Antibody Fv design against a BldC family transcriptional regulator

The target, a BldC family transcriptional regulator from Actinomycetes: MNRIPDPEVLLTPKEVAARFHVNPKTVTRWAKAGKLTAIRTLGGHRRYRESEVLERLREYKEANV

The starting Fv, with heavy chain (HC) and light chain (LC) each numbered sequentially: VH: QVQLQQSGPELVRPGVSVKISCKGSGYTSTNPFVHWVKQSHAKSLEWIGVFNTKRGRVNYNQKFKGRATMTVDKSSSTAYMELARLTSEDSAIYYCARLKKVEGGPNAMGYWGQGTSVTVSS VL: DIVLTQSPASLAVSLGQRATISCRASESVYHGGINYMNWFQQKPGQPPKLLISAASTLVSGVPARFIGSGSGTDFSLNIHPVEEDDTAMYFCQQRDPFSYTFGGGTKLEIK

The predicted pose of the binder on its target:
């Protein structure tokens, strides 16, 4: 019996911004600069993979230790 | 004590590439980030990017993406930055930098190489 | 990217007086409870030397006459009293989670 992989959690720009304590506009700027991978919904809205966001947040915190 | 020793000056013609080395010594492995910074003749400083030696991840300033390539040889504790398709605007001093622990605050670029002068002339 | 505007571009200050250098950011550099603004000194032929981290934290070995202050978008470096050895370029630098940017620099001369 094969298991279906768990679906990836997707975050809104606002949810990403809250984790970094920045403005959602800043998150969009990062995506346009290729620093985060933006996934577009059918409505054209940006979403971000939680796994990528958490990895980048971890790296950011590691620079401070 | 921590030292970052960079390769010597480069005089090159337009259109070629240059590869600059940065050898670390006296450094503990607790901070894996190697930064590269350009200083043009007019004193302005630009961040080129960072290599995370622990995770093998590179983050480039968008201005240099596609032209700059950062690599590390862990066996020799040497970081490299290669810049392609050079023009006269690339004439500058290039620094490697690493983070220094700052008591009571976040780490910051406290360790710098001596700089590598690159002159692009026809 | 966050643009840092330093002023003045240059200044001349009498020995023993106060030098004030300002740095304004195009967006707040306050995130995660920290103002990510650093200050560097650079003398001719040398790499930048870190003076101040997190707006106001003095780096070990840097004289206490270097005082950083400010928050959000407005920051300053004060040097008092100014000494001969302070003749240099001074740069502010901000850090967000993905990038660094520098101010344009301020040249300090002792007159």
């Amino acid at each position: 019996m094969n298991r279906i992989p768990d679906p990836e959690v997707l975050l809104t720009p606002k949810e990403v911004a809250a984790r970094f304590h920045v403005n959602p506009k800043t998150v969009t700027r990062w995506a346009k600069a290729g620093k985060l991978t933006a996934i577009r919904t059918l409505g054209g809205h940006r979403r971000y993979r939680e796994s990528e966001v958490l990895e980048r947040l971890r790296e950011y915190k590691e620079a401070n230790v | 004590q921590v030292q970052l020793q960079q390769s010597g000056p480069e005089l090159v013609r337009p259109g070629v590439s240059v590869k600059i080395s940065c050898k670390g010594s006296g450094y503990t492995s607790t901070n894996p980030f190697v930064h590269w910074v350009k200083q043009s003749h007019a004193k302005s400083l630009e961040w080129i990017g960072v290599f995370n030696t622990k995770r093998g991840r590179v983050n480039y300033n968008q201005k240099f993406k596609g032209r700059a390539t950062m690599t590390v040889d862990k066996s020799s504790s040497t970081a490299y930055m290669e810049l392609a398709r050079l023009t006269s605007e690339d004439s500058a001093i290039y620094y490697c930098a690493r983070l220094k622990k700052v008591e009571g605050g976040p780490n910051a670029m406290g360790y710098w190489g001596q700089g590598t002068s690159v002159t692009v002339s026809s | 990217d966050i643009v840092l505007t330093q002023s003045p571009a240059s200044l001349a200050v009498s020995l023993g007086q106060r030098a004030t250098i300002s740095c304004r950011a195009s967006e707040s550099v306050y995130h995660g409870g920290i103002n990510y603004m650093n200050w560097f000194q650079q003398k001719p032929g040398q790499p930048p030397k870190l003076l101040i981290s997190a707006a106001s934290t003095l780096v070990s070995g840097v004289p206490a006459r270097f005082i950083g202050s400010g928050s959000g978008t407005d920051f300053s470096l004060n040097i008092h009293p100014v000494e001969e050895d302070d003749t240099a370029m001074y740069f502010c630098q901000q850090r967000d989670p993905f990038s660094y940017t520098f101010g344009g620099g301020t040249k300090l001369e002792i007159k």

All structures and outcomes here are model predictions, and none comes from an experiment.

Step 1 is HC R55Y, in CDR-H2. Arg55 forms a salt bridge with target Glu62, lies against Glu59 and sits near the like-charged Arg58. The variant is predicted to bind about as well as the parent, here the starting design, and is not kept. Tyrosine only grazes these helix residues, so losing the salt bridge may be offset by relieving the repulsion.

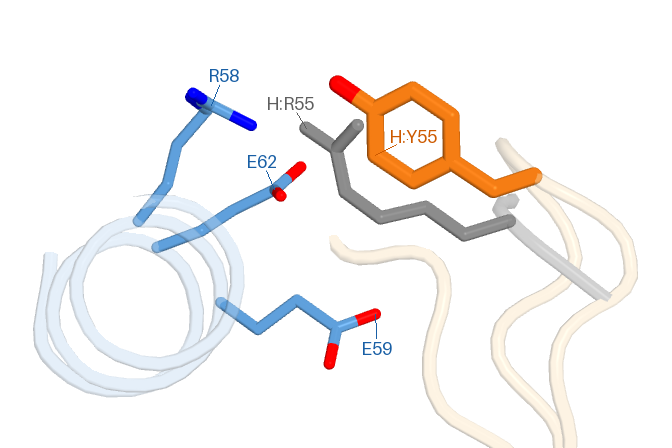
HC R55Y beside target Arg58, Glu59 and Glu62, with the old side chain gray, the new one orange and target residues blue. Dashes in these pictures mark polar contacts in a single prediction; the discussion ignores those that don't recur across predictions.

Step 2 is HC S29L/LC Y36F. HC Ser29, in CDR-H1, has no stable target contact, while LC Tyr36, in CDR-L1, hydrogen bonds to target Asn64. Predicted affinity is maintained, and the parent stays. The leucine also makes no lasting contact. The phenylalanine rests on target Tyr60 and Asn64, where ring packing may substitute for the hydroxyl's bond.

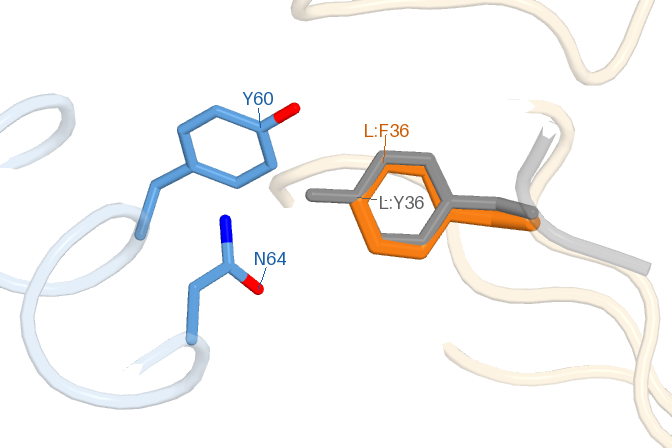
LC Y36F with target Tyr60 and Asn64.

Step 3 is HC R55W/LC G32P. HC Arg55 pairs with target Glu62, and LC Gly32, in CDR-L1, brushes target Phe20 and His21. The modelled hold on the target is essentially unchanged, and neither edit is kept. Tryptophan hardly reaches Glu62, while proline settles against His21. The salt bridge again looks dispensable, although the proline could be compensating.

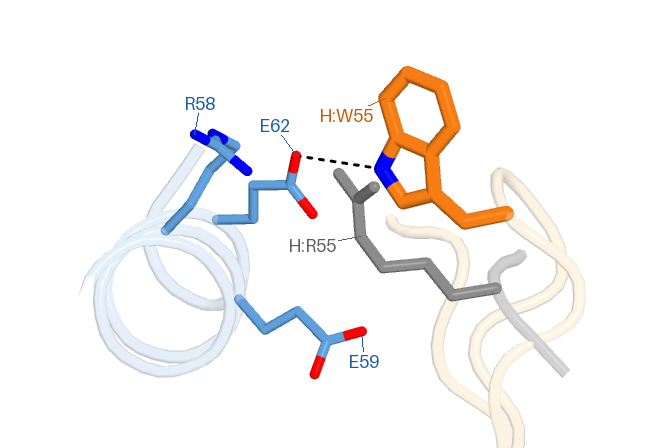
HC R55W with target Arg58, Glu59 and Glu62.

Step 4 is LC F98D, in CDR-L3. Phe98 nestles among target Phe20, Trp30, Lys35, Leu36 and Arg56. The variant likely ranks alongside the parent as a binder and is set aside. Aspartate gives up that packing and sits near the like-charged target Glu59. HC Arg57 also loses its salt bridge to target Glu55, and HC Asn59 its bond to target Arg56. The contacts do not explain why this costs so little.

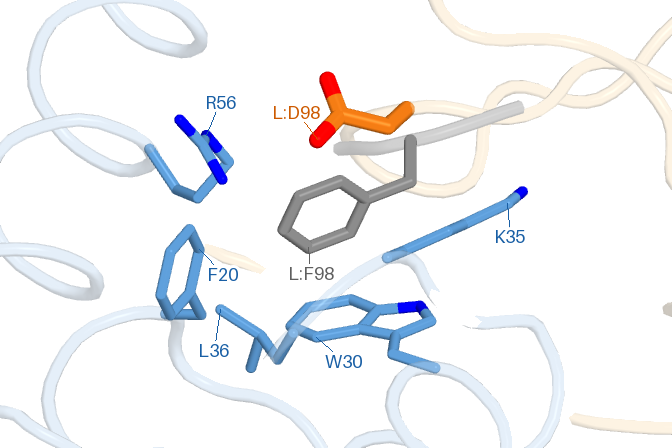
LC F98D with target Phe20, Trp30, Lys35, Leu36 and Arg56.

Step 5 is LC Y30R, in CDR-L1, where Tyr30 only skims target His21. Engagement is expected to be preserved, and the parent stays. Arginine is just as peripheral, which probably explains the tolerance. Nearby, LC Gly32 gains a backbone hydrogen bond with target His21, while LC His31 lets go of target Tyr60.

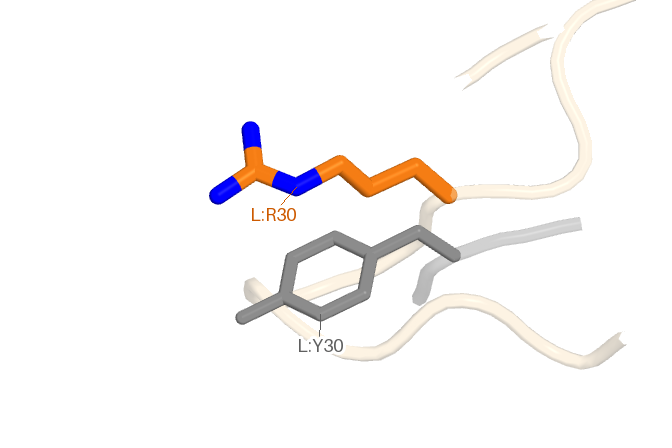
LC Y30R, with no target residue close enough to be drawn.

Step 6 is LC E27K/D96N. Glu27 in CDR-L1 and Asp96 in CDR-L3 both form salt bridges with target Arg29, and Glu27 also hydrogen bonds to target Thr26. The pair is predicted to weaken binding and is dropped. The variant cannot be placed on the target reliably, so its contacts are unknown. Removing both acids and adding a positive charge opposite Arg29 is a plausible cause, but the edits cannot be judged separately.

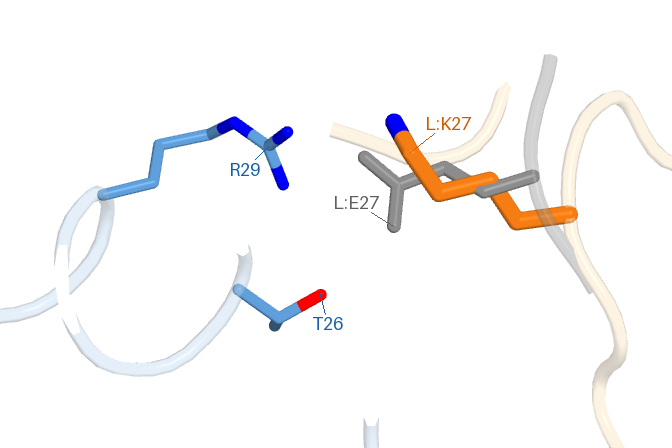
LC E27K with target Thr26 and Arg29.

Step 7 is HC R55Y/LC Y30F. HC Arg55 contacts target Glu59 and Glu62 near Arg58, and LC Tyr30 is at the fringe of target His21. The prediction is that this variant binds about the same, so the parent stays. The new tyrosine hydrogen bonds to target Arg58, perhaps an even trade for the salt bridge, and the phenylalanine remains marginal.

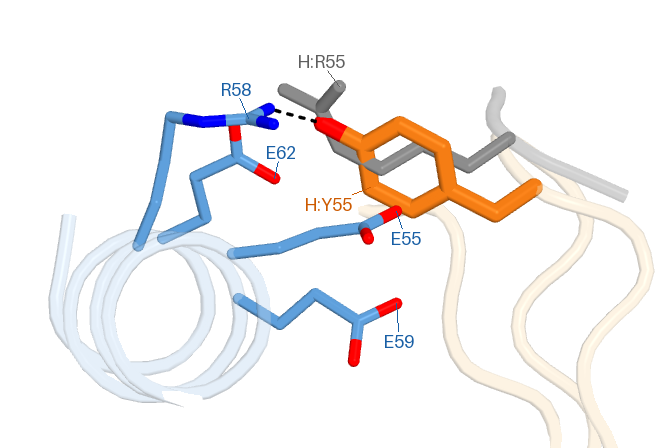
HC R55Y with target Glu55, Arg58, Glu59 and Glu62.

Step 8 is LC H31R, in CDR-L1. His31 lies against target His21, Val22 and Tyr60 and hydrogen bonds to Tyr60. Predicted affinity increases, and the variant becomes the parent. Arginine keeps the packing on the His21 and Val22 loop but leaves Tyr60. Its long, flexible side chain may suit that loop better, though no new contact accounts for the gain.

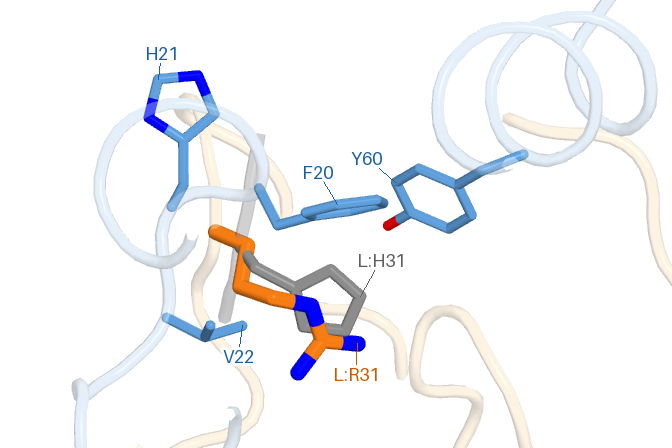
LC H31R with target Phe20, His21, Val22 and Tyr60.

Step 9 is LC F98Y. In the new parent, Phe98 sits against target Trp30, Lys35, Leu36 and Arg56. The computed hold is about the same, and the edit is not kept. Tyrosine retains all of these except Leu36, so the ring seems to do much the same job with a hydroxyl attached.

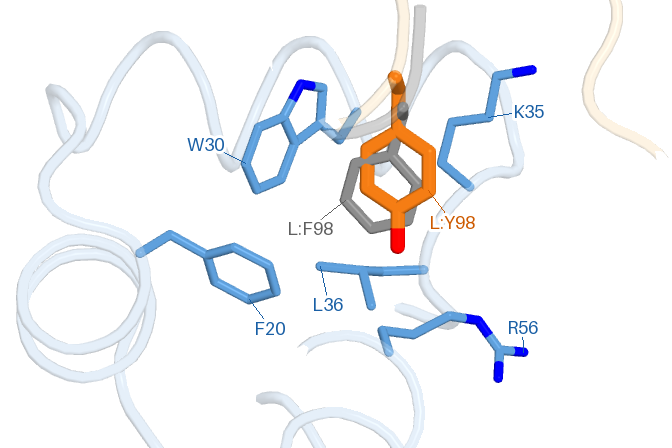
LC F98Y with target Phe20, Trp30, Lys35, Leu36 and Arg56.

Step 10 is LC Y36L. Tyr36 now makes only glancing contact with target Tyr60 and Asn64. The variant likely ranks below the parent as a binder and is discarded. Leucine just brushes Tyr60, and LC Asp96 regains a salt bridge with target Arg29. These contacts offer no clear reason for the decline.

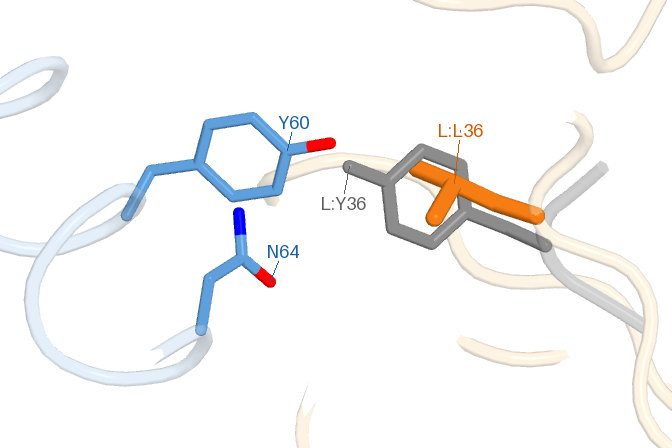
LC Y36L with target Tyr60 and Asn64.

Step 11 is LC R31K/R95G. Arg31 rests on target His21 and Val22. Arg95, in CDR-L3, lies against target Tyr60 and Ala63 and hydrogen bonds to Asn64 and the Tyr60 backbone. Engagement is expected to be impaired, and the parent stays. Lysine keeps only Val22, and glycine makes no stable contact. Reduced packing or a floppier CDR-L3 could be responsible, and neither edit is isolated.

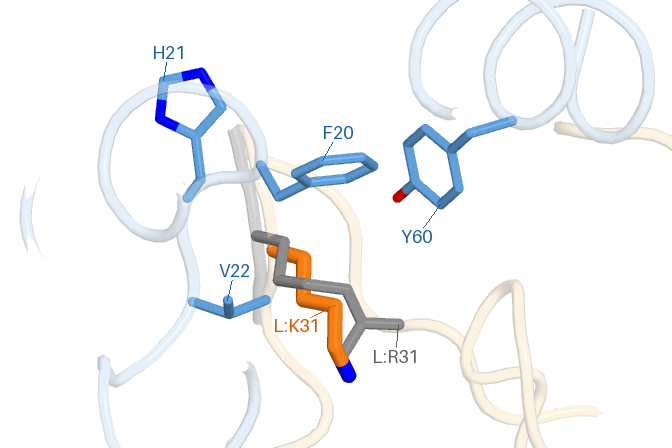
LC R31K with target Phe20, His21, Val22 and Tyr60.

Step 12 is LC Y36K, replacing the tyrosine that grazes target Tyr60 and Asn64. The edit is predicted to leave binding as it is and is not kept. Lysine reaches Val65, the target's last residue, lying against it and hydrogen bonding to its backbone. HC Leu99 and Pro106 also meet Val65, but LC Arg95 loses its bonds to target Tyr60 and Asn64. Gains and losses may cancel.

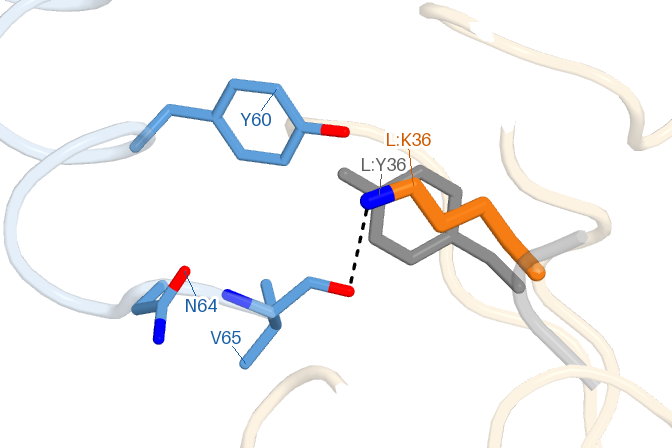
LC Y36K with target Tyr60, Asn64 and Val65.

Step 13 is HC K54N, in CDR-H2, where Lys54 forms a salt bridge with target Glu62. The variant is modelled as binding about equally well, and the parent stays. Asparagine hydrogen bonds to the same glutamate, suggesting that a neutral donor is enough here.

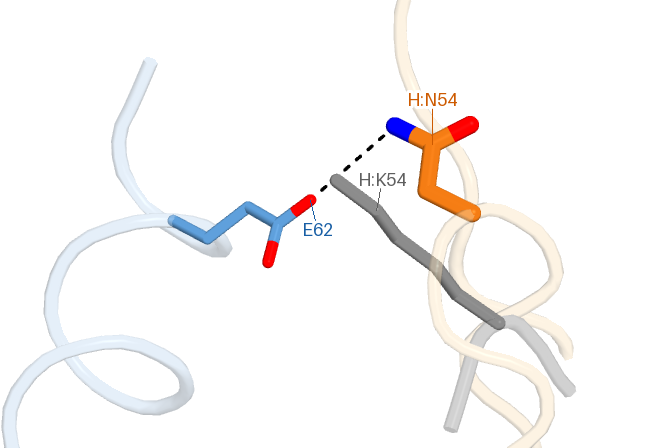
HC K54N with target Glu62.

Step 14 is HC F33T/R55Y. Phe33, in CDR-H1, lies on target Glu62 and Ala63. Arg55 pairs with target Glu62 while pressing against the like-charged Arg58. Predicted affinity increases, and both edits pass into the new parent. Threonine only skims Ala63, while tyrosine hydrogen bonds to Arg58 and Glu62 and rests on Glu59. New hydrogen bonds also link HC Asn31 to the target Ala63 backbone, the HC Tyr60 backbone to target Lys35, and LC Asp96 to target Trp30. R55Y alone made no predicted difference on the starting design, so the smaller residue at HC 33 may let this helix seat differently, but F33T is not tested alone.

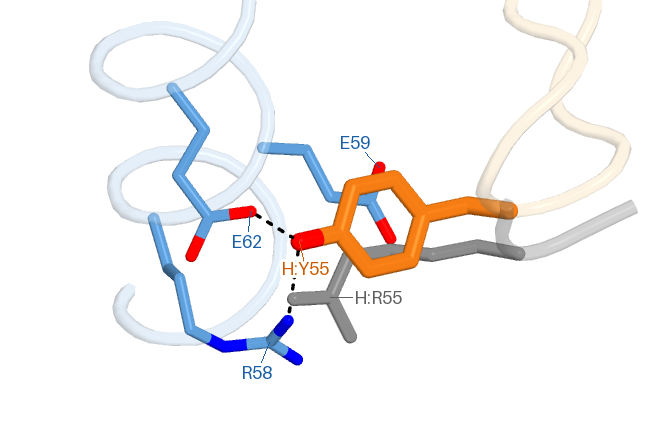
HC R55Y with target Arg58, Glu59 and Glu62.

Step 15 is LC R95L. In this parent, Arg95 contributes only a hydrogen bond to target Asn64. The modelled hold tightens, and the edit is carried forward. Leucine hardly touches target Tyr60, but target Asn64 now hydrogen bonds to LC Tyr100 and, backbone to backbone, to HC Asn107. The benefit is probably indirect: leucine may leave Asn64 room for these partners while still supporting the loop, as glycine would not.

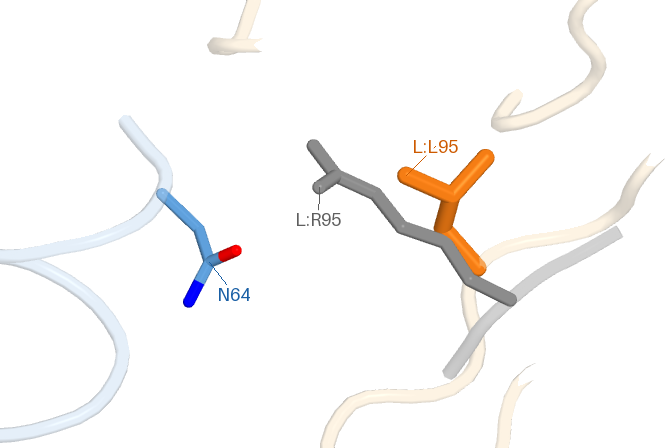
LC R95L with target Asn64.

Step 16 is LC E27H/Y100L. Glu27 bonds to target Thr26 and Arg29, and Tyr100, in CDR-L3, hydrogen bonds to target Asn64. The variant likely ranks far below the parent as a binder and is dropped. Histidine finds no stable contact, and leucine lies against target Val65 instead. LC Asp96 picks up target Arg29, but the HC bonds from Asn31 to target Ala63 and from Tyr60 to target Lys35 disappear. Losing polar anchors on separate target helices is a likely cause, with each edit's share unknown.

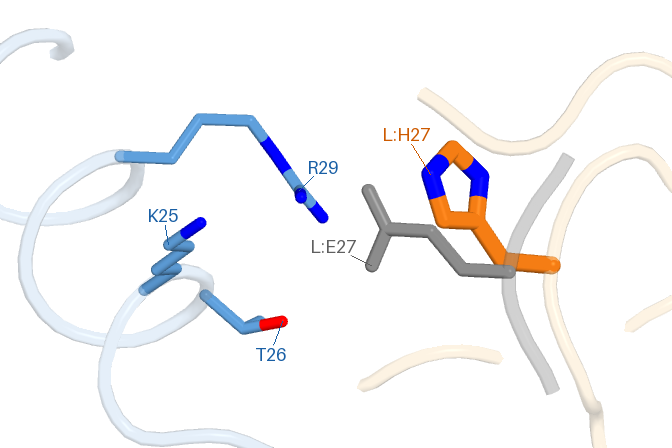
LC E27H with target Lys25, Thr26 and Arg29.

Step 17 is HC L99I, in CDR-H3. Leu99 makes only light contact with target Ala63 and Asn64. Engagement is expected to be severely impaired, and the parent stays. Isoleucine presses on target Asn64 and Val65, and HC Pro32, Thr33 and His35 gain contacts with the same end of the target. Meanwhile HC Asn31 loses its bond to target Ala63, and HC Tyr55 and Arg57 lose packing on target Glu59 and Arg56, respectively. Branching next to the backbone may push the helix into a poorer position despite the added contacts.

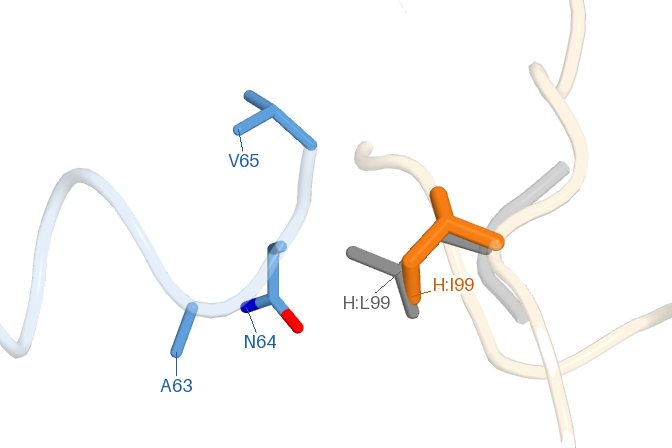
HC L99I with target Ala63, Asn64 and Val65, the old binder laid onto the new pose.

Step 18 is LC Y36R. Tyr36 here brushes target Tyr60 and Val65. The edit is predicted to weaken binding and is not kept. Arginine grips Val65 and its backbone much as lysine did, but the bonds from HC Asn31 to target Ala63 and from LC Tyr100 to target Asn64 are lost. Reaching for Val65 again seems to displace other bonds, and those of this parent may be worth more.

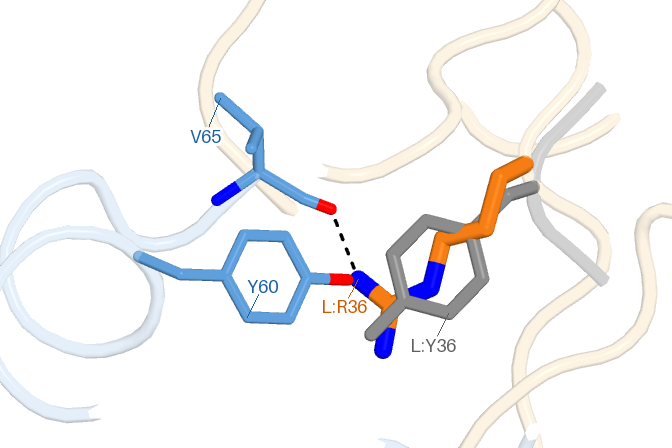
LC Y36R with target Tyr60 and Val65.

The best design comes from step 15, carries HC F33T/R55Y and LC H31R/R95L, and is predicted to bind far better than the start, with a confidently modelled interface: VH: QVQLQQSGPELVRPGVSVKISCKGSGYTSTNPTVHWVKQSHAKSLEWIGVFNTKYGRVNYNQKFKGRATMTVDKSSSTAYMELARLTSEDSAIYYCARLKKVEGGPNAMGYWGQGTSVTVSS VL: DIVLTQSPASLAVSLGQRATISCRASESVYRGGINYMNWFQQKPGQPPKLLISAASTLVSGVPARFIGSGSGTDFSLNIHPVEEDDTAMYFCQQLDPFSYTFGGGTKLEIK

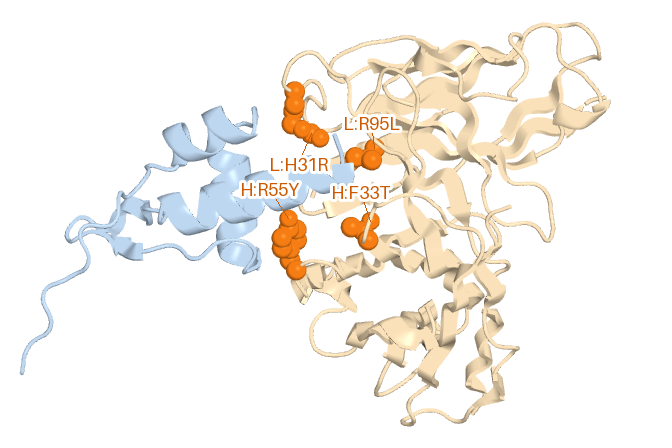
The whole final complex, with the target pale blue, the binder pale orange and side chains that differ from the start as orange spheres.

Along the target helix from Glu55 to Asn64, the predictions favor polar partners. HC Arg57 pairs with Glu55 and Glu59, HC Tyr55 bridges Arg58 and Glu62, and either lysine or asparagine at HC 54 serves Glu62. HC Asn31, HC Asn107 and LC Tyr100 bond to the helix end at Ala63 and Asn64. Around them, the favored residues touch the target only lightly: leucine at LC 95 and HC 99, and threonine at HC 33 in combination with HC Tyr55.

On the neighboring surface, the predictions favor arginine at LC 31 against target His21 and Val22, and an acid at LC 27 facing target Thr26 and Arg29, although that acid is only ever changed alongside another residue. LC Asp96, Pro97 and Phe98 cover target Trp30 and its surroundings, yet LC 98 tolerates tyrosine and, in the starting design, even aspartate. LC 30 is also permissive.

The predictions disfavor removing both acids near target Arg29, the pairs LC E27H/Y100L and LC R31K/R95G, isoleucine at HC 99, and leucine or arginine at LC 36. Extra contact with target Val65 never brings a predicted gain, and it comes with the loss of hydrogen bonds to the helix just before it.